# Nanobody substitutions at the TusC interface

The target is the sulfurtransferase complex subunit TusC from Gammaproteobacteria.

Target sequence: MQHILILQTQSPFNQARAREALDLTLALAAVDYQLSVVFMADAVFQLVSPAELKAPPIKPVYKSFGLFGLYDIEQCFVCQQALTQRGLTALPLPPGFQTITPTAITALIRAADQVIRC

Starting nanobody, numbered sequentially along the chain: EVQLLESGGGEVQPGGSLRLSCAASGFKLVFYNMSWYRQAPGKQREWVSIISIYGSAKYAESVKGRFTISRDNAKNTLYLQMSSLRAEDTAVYYCARATNSNPRSYGDEDIKYWGQGTLVTVKP

Predicted complex (target, then binder):
């Protein structure tokens, strides 16, 4: 069975790209691939509550991440270095999300059957 | 198809040692936190240990210092090294694919994939 690794890199303030990345993730989950999702770079801001953003997006994708369990997306990771670099080390993560180091992300990239960068 | 197959169980004297293995197929171990549970006769299944994708481990208080969980991602295999075994460790031991790195679940509420189990008997 193929394991697909999705690397989310886009800021939530780029709303079209953030929505497209979410839609792709959900579409792949619906096809029963084994799926891991990593939020890295500016995508870590997608996990910040819209109420805590200075200029929140009009249609934030934030609430959809709480539904990943319904789509069997069980492997959700957030880059620890990206959080540290952006002052988000205390960010409460959605259920089932866990932090991951850059070294571990590299290991997942090498092990995945397909890597999709969004 | 996801499969987990435990082996290495058997009878042992108190104070003895056993190493359990869990061969995984149908998925790549490197992507998942992995755990051991056990079920003594007449009791609910209880958590024993978990190892993260980083290799860091946590243990139930009852086994700390005596059990060591490890993983070999290249062989797609999870291990549990048990030492200083006691009568209370007698149980069927199950390998499980964890859904998070800090499981507090007893029973199978958050676990979708279990092995068939291997019996460990510590004789008086």
């Amino acid at each position: 069975m193929q394991h697909i690794l999705i690397l989310q890199t886009q800021s939530p303030f780029n709303q079209a790209r953030a929505r497209e990345a979410l839609d792709l993730t959900l579409a792949l989950a619906a096809v029963d691939y084994q799926l891991s999702v990593v939020f890295m770079a500016d995508a870590v801001f997608q996990l910040v509550s819209p109420a805590e953003l200075k200029a929140p997006p009009i249609k934030p994708v934030y609430k959809s991440f709480g539904l990943f369990g319904l789509y069997d997306i069980e492997q959700c990771f957030v880059c620890q270095q990206a959080l540290t670099q952006r002052g988000l080390t205390a960010l409460p993560l959605p259920p089932g999300f866990q932090t991951i180091t850059p070294t571990a992300i590299t290991a997942l990239i090498r092990a995945a059957d397909q890597v999709i960068r969004c | 198809e996801v499969q987990l197959l435990e082996s290495g169980g058997g009878e042992v004297q108190p104070g003895g040692s056993l190493r359990l293995s869990c061969a995984a197929s149908g998925f790549k171990l490197v992507f998942y936190n992995m755990s051991w549970y056990r079920q003594a006769p007449g009791k609910q299944r209880e958590w024993v240990s978990i190892i993260s994708i980083y290799g860091s481990a946590k243990y139930a208080e009852s086994v700390k210092g005596r059990f060591t969980i490890s993983r070999d991602n290249a062989k797609n295999t999870l291990y549990l090294q048990m030492s200083s075994l006691r009568a209370e460790d007698t149980a069927v031991y199950y390998c499980a694919r964890a859904t998070n790195s800090n499981p507090r679940s007893y029973g199978d509420e958050d676990i979708k994939y279990w092995g068939q189990g291997t019996l460990v008997t510590v004789k008086p």

All structures and effects on binding described here are computed predictions, plausible but not measured.

## CDR1 at target H3, L108 and A111

The F31W variant's predicted grip on the target is far looser than that of the starting design. Binder F31, in CDR1, rests against target H3, L108, A111 and A112, whereas the tryptophan variant cannot be placed on the target with confidence. The larger ring may not fit this mostly nonpolar patch.

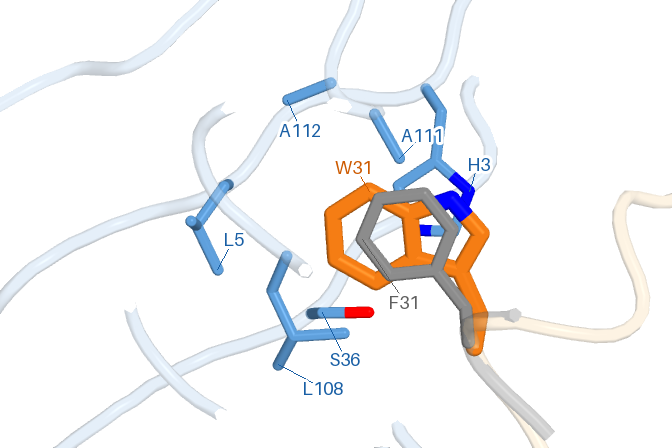
F31W beside target H3, L108, A111 and A112, with the old side chain in gray, the new one in orange and target residues in blue. Here and below, any dashes link polar atoms that lie close in one sampled model; the text goes by what most predictions agree on, which may be fewer bonds.

Binding-wise, the F31T variant is predicted to be severely impaired. It too has no reliable bound position. Threonine is small and polar and probably cannot cover the surface that phenylalanine does, so the patch seems selective about size and shape. The starting design remains the current lead.

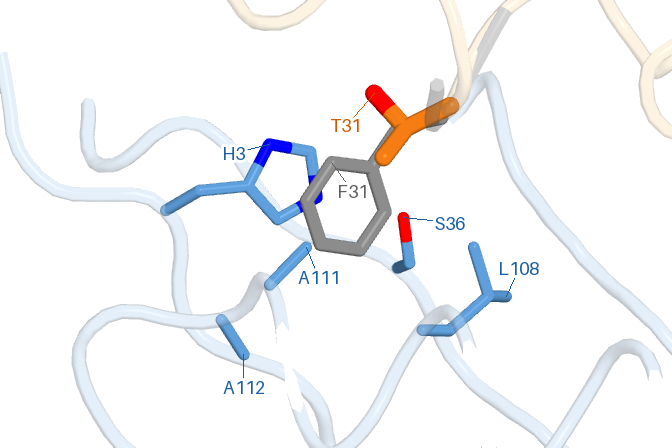
F31T laid onto the starting design's pose, with target H3, S36, L108, A111 and A112.

## CDR3 and CDR2 around target Q75 and T101

Should A98L be made, recognition of the target is expected to improve. Binder position 98, in CDR3, only grazes target Q75 as either alanine or leucine. Elsewhere, binder F31 gains contact with target S36, and binder Y32 and T99 form hydrogen bonds to target Q34 and E74, respectively. The salt bridge from binder R97 to target E74 is lost. Leucine may act indirectly, by adjusting how the loops sit. This variant becomes the current lead.

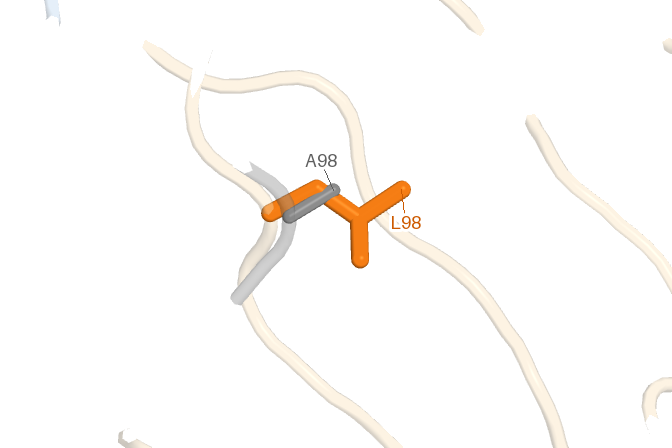
A98L, with no target residue close enough to be drawn.

The Y54N/N100G/D108E variant is a keeper, predicted to bind the target better. In CDR2, binder N54 retains tyrosine's hydrogen bonds to the backbone of target T99 and T101 and its contact with target I100 and T101. It gives up target A104 but adds a hydrogen bond to the T101 side chain, a good partner for a small amide.

In CDR3, N100G removes extensive contacts with target E74 to F77 and G96 to Q98, while binder position 108 has no lasting contact before or after. Binder K28 and V30 gain packing against target A111 and A107, respectively, and the hydrogen bonds from binder Y32 and T99 disappear. No single substitution can take the credit, and all three join A98L in the current lead.

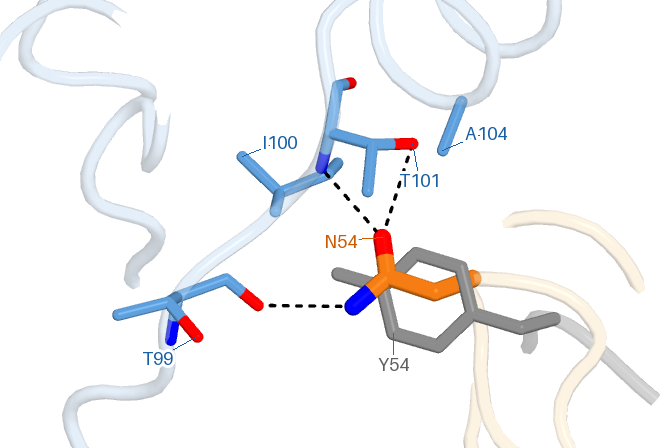
Y54N with target T99, I100, T101 and A104.

The N33T/N54Y/P103Y variant probably binds the target far worse, according to the prediction. Binder N33 hydrogen-bonds to target Q98 and binder P103 lies against it, but their replacements hardly reach it. Tyrosine at binder position 54 recovers target A104 while losing the hydrogen bonds to target T101. Binder K28 and V30 also lose their packing on the target helix. Any of the substitutions could contribute, and none is kept.

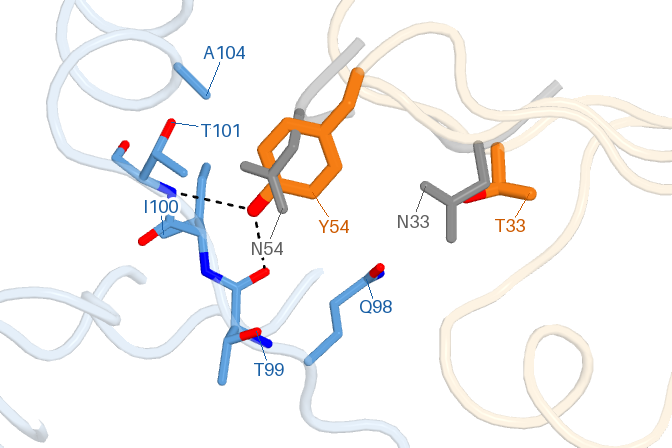
N54Y and N33T with target Q98, T99, I100, T101 and A104.

## CDR1 around target Q34 and Q75

The F27L/F31P/T99D variant's modelled grip is far looser than the current lead's. Binder P31 touches target Q75, F77 and L108 but abandons phenylalanine's contacts with H3, S36, A111 and A112. Binder L27 has no stable contact, binder G26 loses its backbone hydrogen bond to target Q34, and binder D99 makes one to target Q75. Removing the aromatic ring at position 31 is a likely cause, given F31T, although this variant does not isolate it.

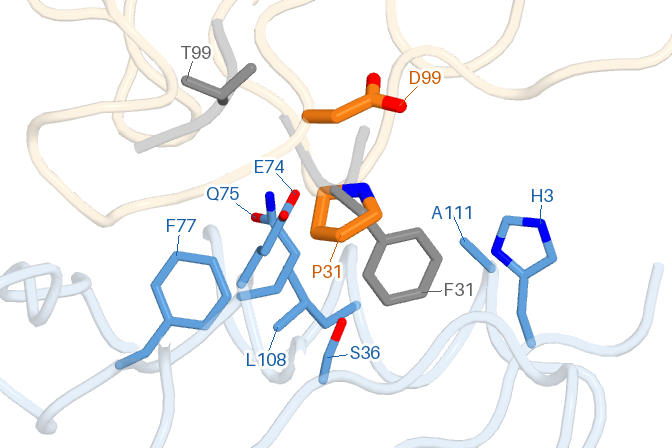
F31P and T99D with target H3, S36, E74, Q75, F77, L108 and A111.

## The loops facing target G96 to T101

In terms of predicted binding, the N54S variant is impaired. Binder N54 hydrogen-bonds to target T99 and T101, whereas serine only brushes this stretch. Its hydroxyl probably sits too close to the binder backbone to bridge the same partners, which suggests that polarity alone is not enough.

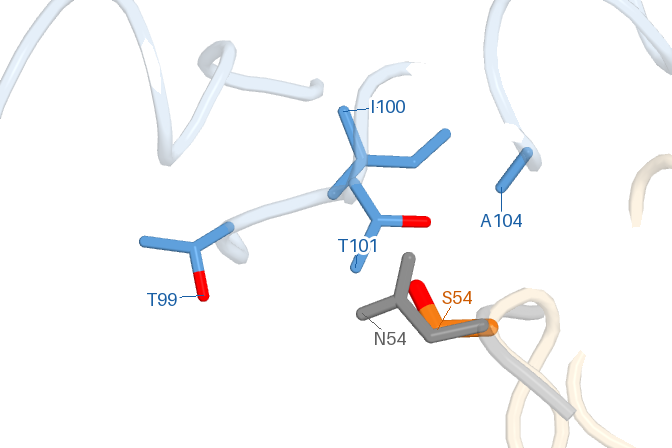
N54S with target T99, I100, T101 and A104.

Should S101N be made, recognition of the target is expected to continue essentially unaltered. Binder S101 hydrogen-bonds to the backbone of target G96 and touches G96 and Q98. Asparagine keeps only the Q98 contact, so the bond to G96 appears to contribute little. The current lead retains serine.

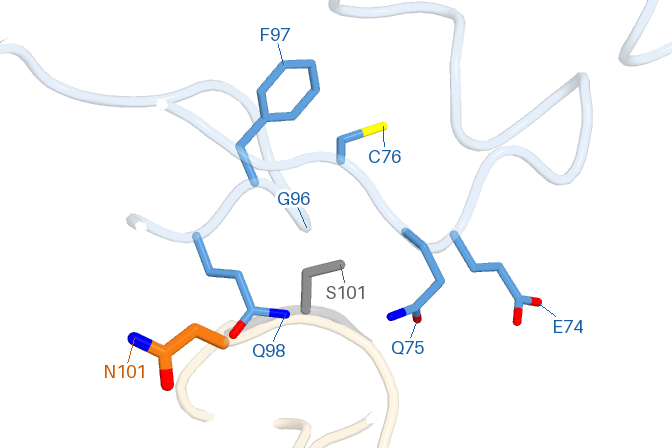
S101N with nearby target residues, including G96, F97 and Q98.

The N33D/I53V/S56N variant brings no predicted gain or loss. Binder D33 lacks asparagine's hydrogen bond to target Q98. Binder V53 also loses Q98 but still lies against target F77 and I100, and binder position 56 stays out of steady contact. Valine may preserve the nonpolar packing that matters most at position 53. The substitutions are not carried forward.

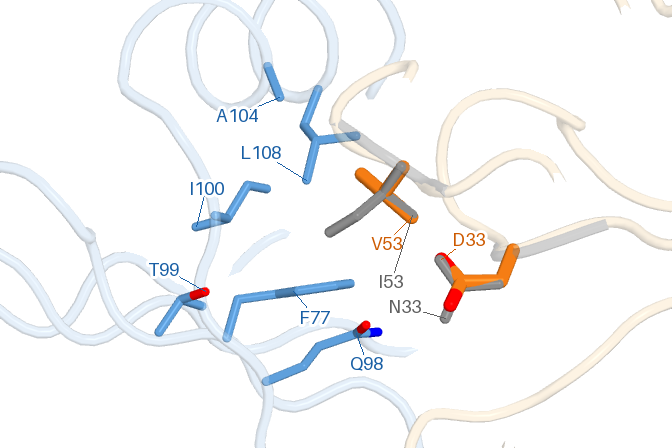
I53V and N33D with nearby target residues, including F77, Q98 and I100.

The I53Y variant, as modelled, probably binds the target far worse. Tyrosine keeps isoleucine's contacts with target F77, Q98 and I100 and adds a hydrogen bond to the backbone of target T99, so the local contacts do not explain the decline. Farther away, binder K28 and V30 lose their packing on target A107, L108 and A111. The bulky ring may shift the binder enough to loosen CDR1 from that helix.

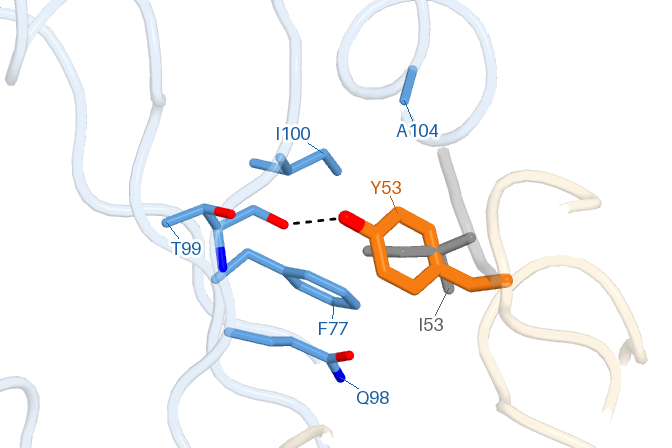
I53Y with target F77, Q98, T99, I100 and A104.

The I53Y/N54Y/N102H variant's predicted hold on the target is far looser than the current lead's. Binder I53 and N54 normally sit against target I100, while binder N102 has no lasting contact. With the substitutions, no dependable complex emerges. Adjacent tyrosines may crowd CDR2, though I53Y alone is already very damaging.

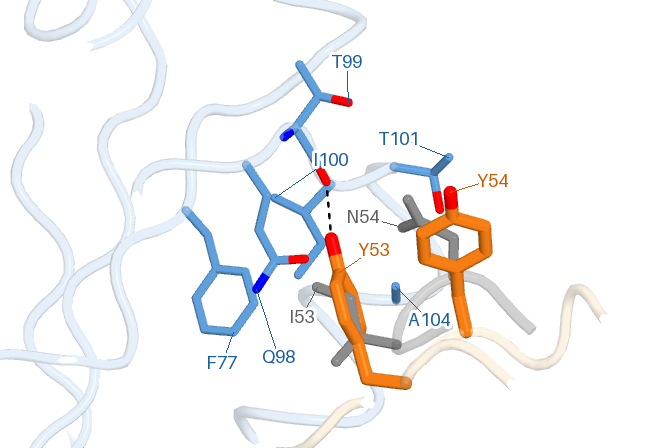
I53Y and N54Y with target F77, Q98, T99, I100, T101 and A104.

Binding-wise, the N54D variant is computed to be impaired. Aspartate still touches target I100 and hydrogen-bonds to target T101, but the bond to the target T99 backbone is gone. It has nearly asparagine's shape, yet is charged and lacks the amide NH2, so the site may need a hydrogen-bond donor. Binder N33 also loses its bond to target Q98, and CDR1 loses some packing on the helix.

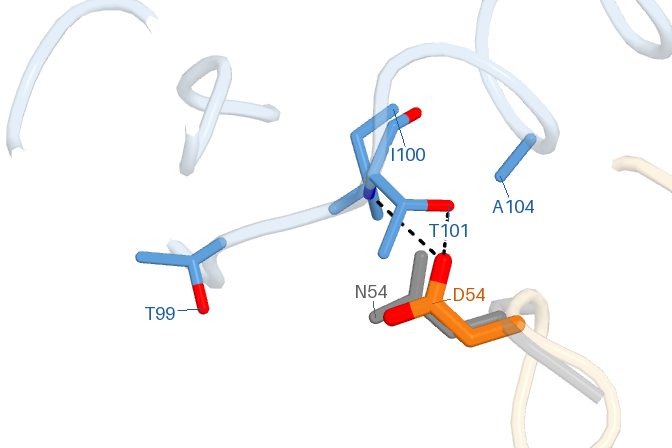
N54D with target T99, I100, T101 and A104.

## Contacts across CDR1, CDR2 and CDR3

Should G26H be made, predicted recognition of the target stays about the same. Binder position 26 hydrogen-bonds to target Q34 through its backbone, and histidine preserves that bond, which probably explains the tolerance. The current lead keeps glycine.

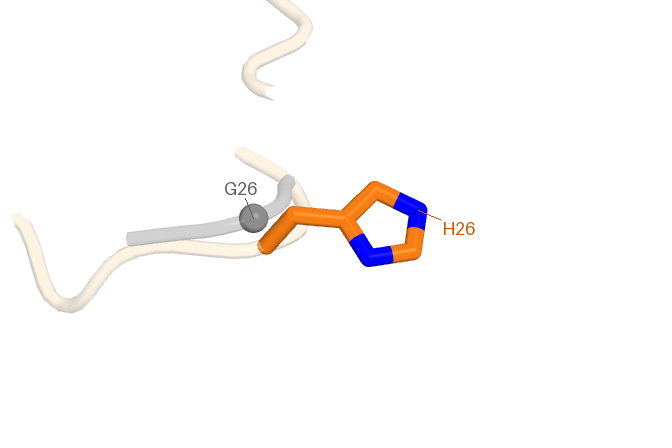
G26H, with no target residue near enough to be drawn.

The N54F variant is one to drop, predicted to bind the target far worse. It finds no convincing position on the target. The phenylalanine side chain cannot replace asparagine's hydrogen bonds to target T99 and T101. Tyrosine, which has a hydroxyl, does bond to this stretch in the starting design, so missing polarity is a likelier cause than ring size alone.

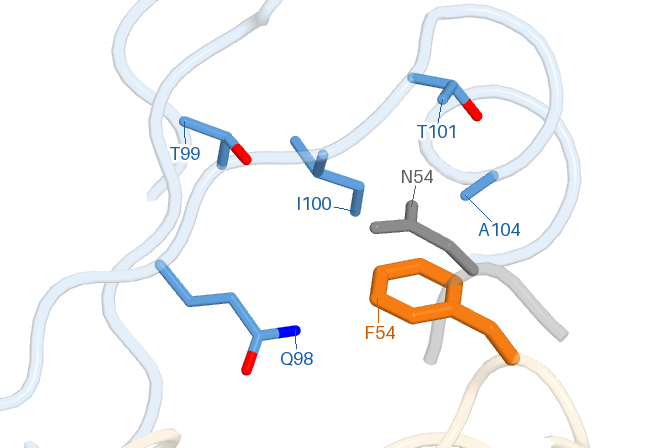
N54F with target Q98, T99, I100, T101 and A104.

The S101D variant probably binds about as well as the current lead, going by the prediction. Aspartate loses serine's hydrogen bond to target G96 and only skims target Q98, while binder T99 gains contact with target E74. As with S101N, the G96 bond looks dispensable. The current lead is unchanged.

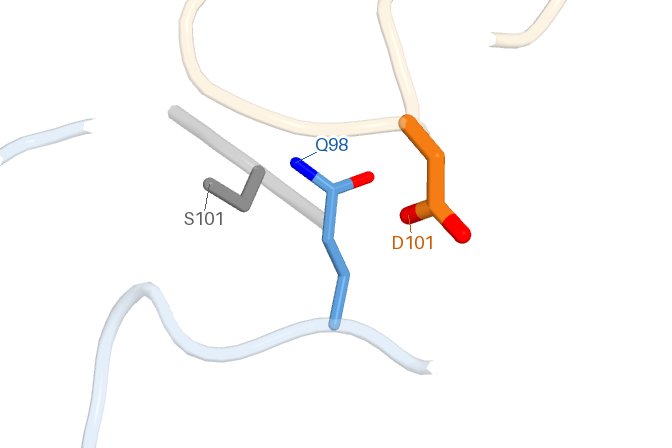
S101D with target Q98, the old binder laid onto the new pose.

The V30I/N102G/E109S variant's computed grip is neither tighter nor looser than before. Binder I30 keeps valine's contacts with target A107 and L108 and extends to A111. Meanwhile, binder K28 stops packing against A111 and binder F31 loses target S36, so gains and losses may cancel. Binder positions 102 and 109 have no stable contact in either form. The variant is not adopted.

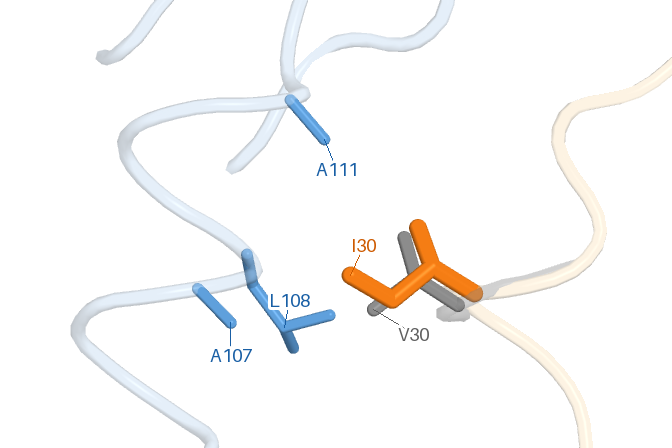
V30I with target A107, L108 and A111.

Predicted binding of the F31L/N54L/N102Q variant is severely impaired. The leucines replace both the ring that lies against target H3 and L108 and the amide that bonds to target T99 and T101, and no trustworthy bound arrangement results. These are likelier causes than the change at binder N102, which has no steady contact, but their effects cannot be separated.

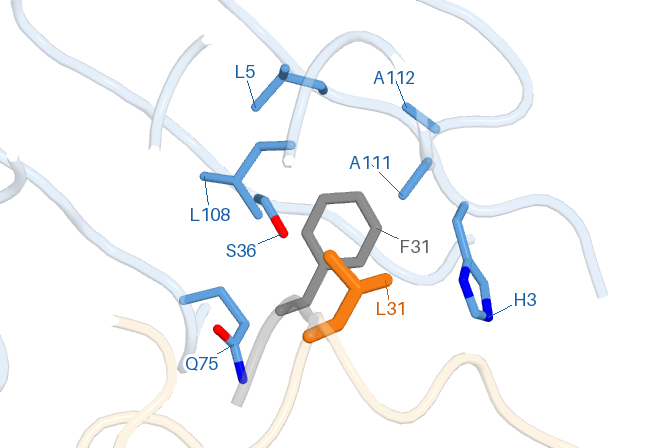
F31L with target H3, L5, S36, Q75, L108, A111 and A112.

Should N54S, P103Y and I111V be made together, recognition of the target is expected to deteriorate. Binder S54 keeps only a hydrogen bond to the target T101 backbone. Binder Y103 scarcely meets target Q98, where proline packs, and binder position 111 makes no lasting contact either way. The decline resembles that of N54S alone, which may account for it.

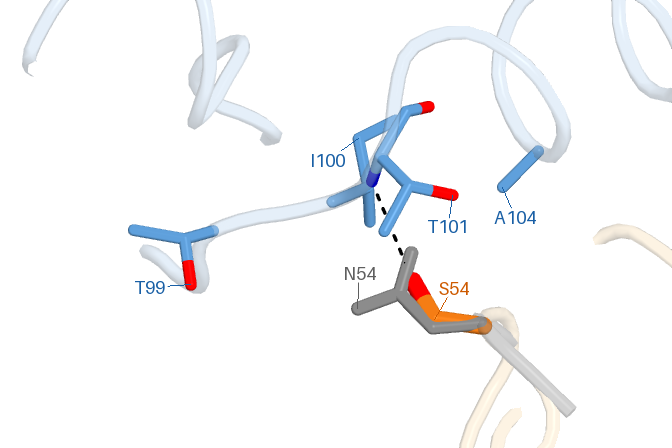
N54S in the combined variant, with target T99, I100, T101 and A104.

## The whole interface

The best design overall carries Y54N, A98L, N100G and D108E. It is predicted to bind far better than the starting nanobody, and its interface is modelled with confidence.

Final sequence: EVQLLESGGGEVQPGGSLRLSCAASGFKLVFYNMSWYRQAPGKQREWVSIISINGSAKYAESVKGRFTISRDNAKNTLYLQMSSLRAEDTAVYYCARLTGSNPRSYGEEDIKYWGQGTLVTVKP

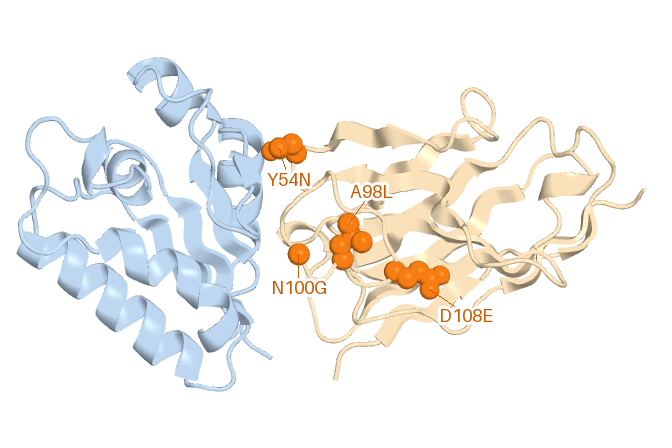
The final complex, with the target in pale blue, the binder in pale orange and side chains that differ from the start as orange spheres.

The predictions favor a binder anchored through CDR1 and CDR2. Binder position 31 does best with phenylalanine, set against target H3, S36, L108, A111 and A112. Beside it, an aliphatic residue at binder position 30 covers target A107 and L108, and binder K28 forms a salt bridge with target D113. In CDR2, position 53 suits a branched nonpolar side chain against target F77 and I100. Position 54 suits asparagine, whose amide can both donate and accept hydrogen bonds along target T99 to T101.

In CDR3, leucine is favored over alanine at binder position 98, despite little direct contact. Binder positions 26 and 101 tolerate the substitutions tried, without benefit. The changes to avoid are a larger ring or a small residue at binder position 31, a bulky aromatic at 53, and a shorter, acidic or purely nonpolar replacement for asparagine at 54.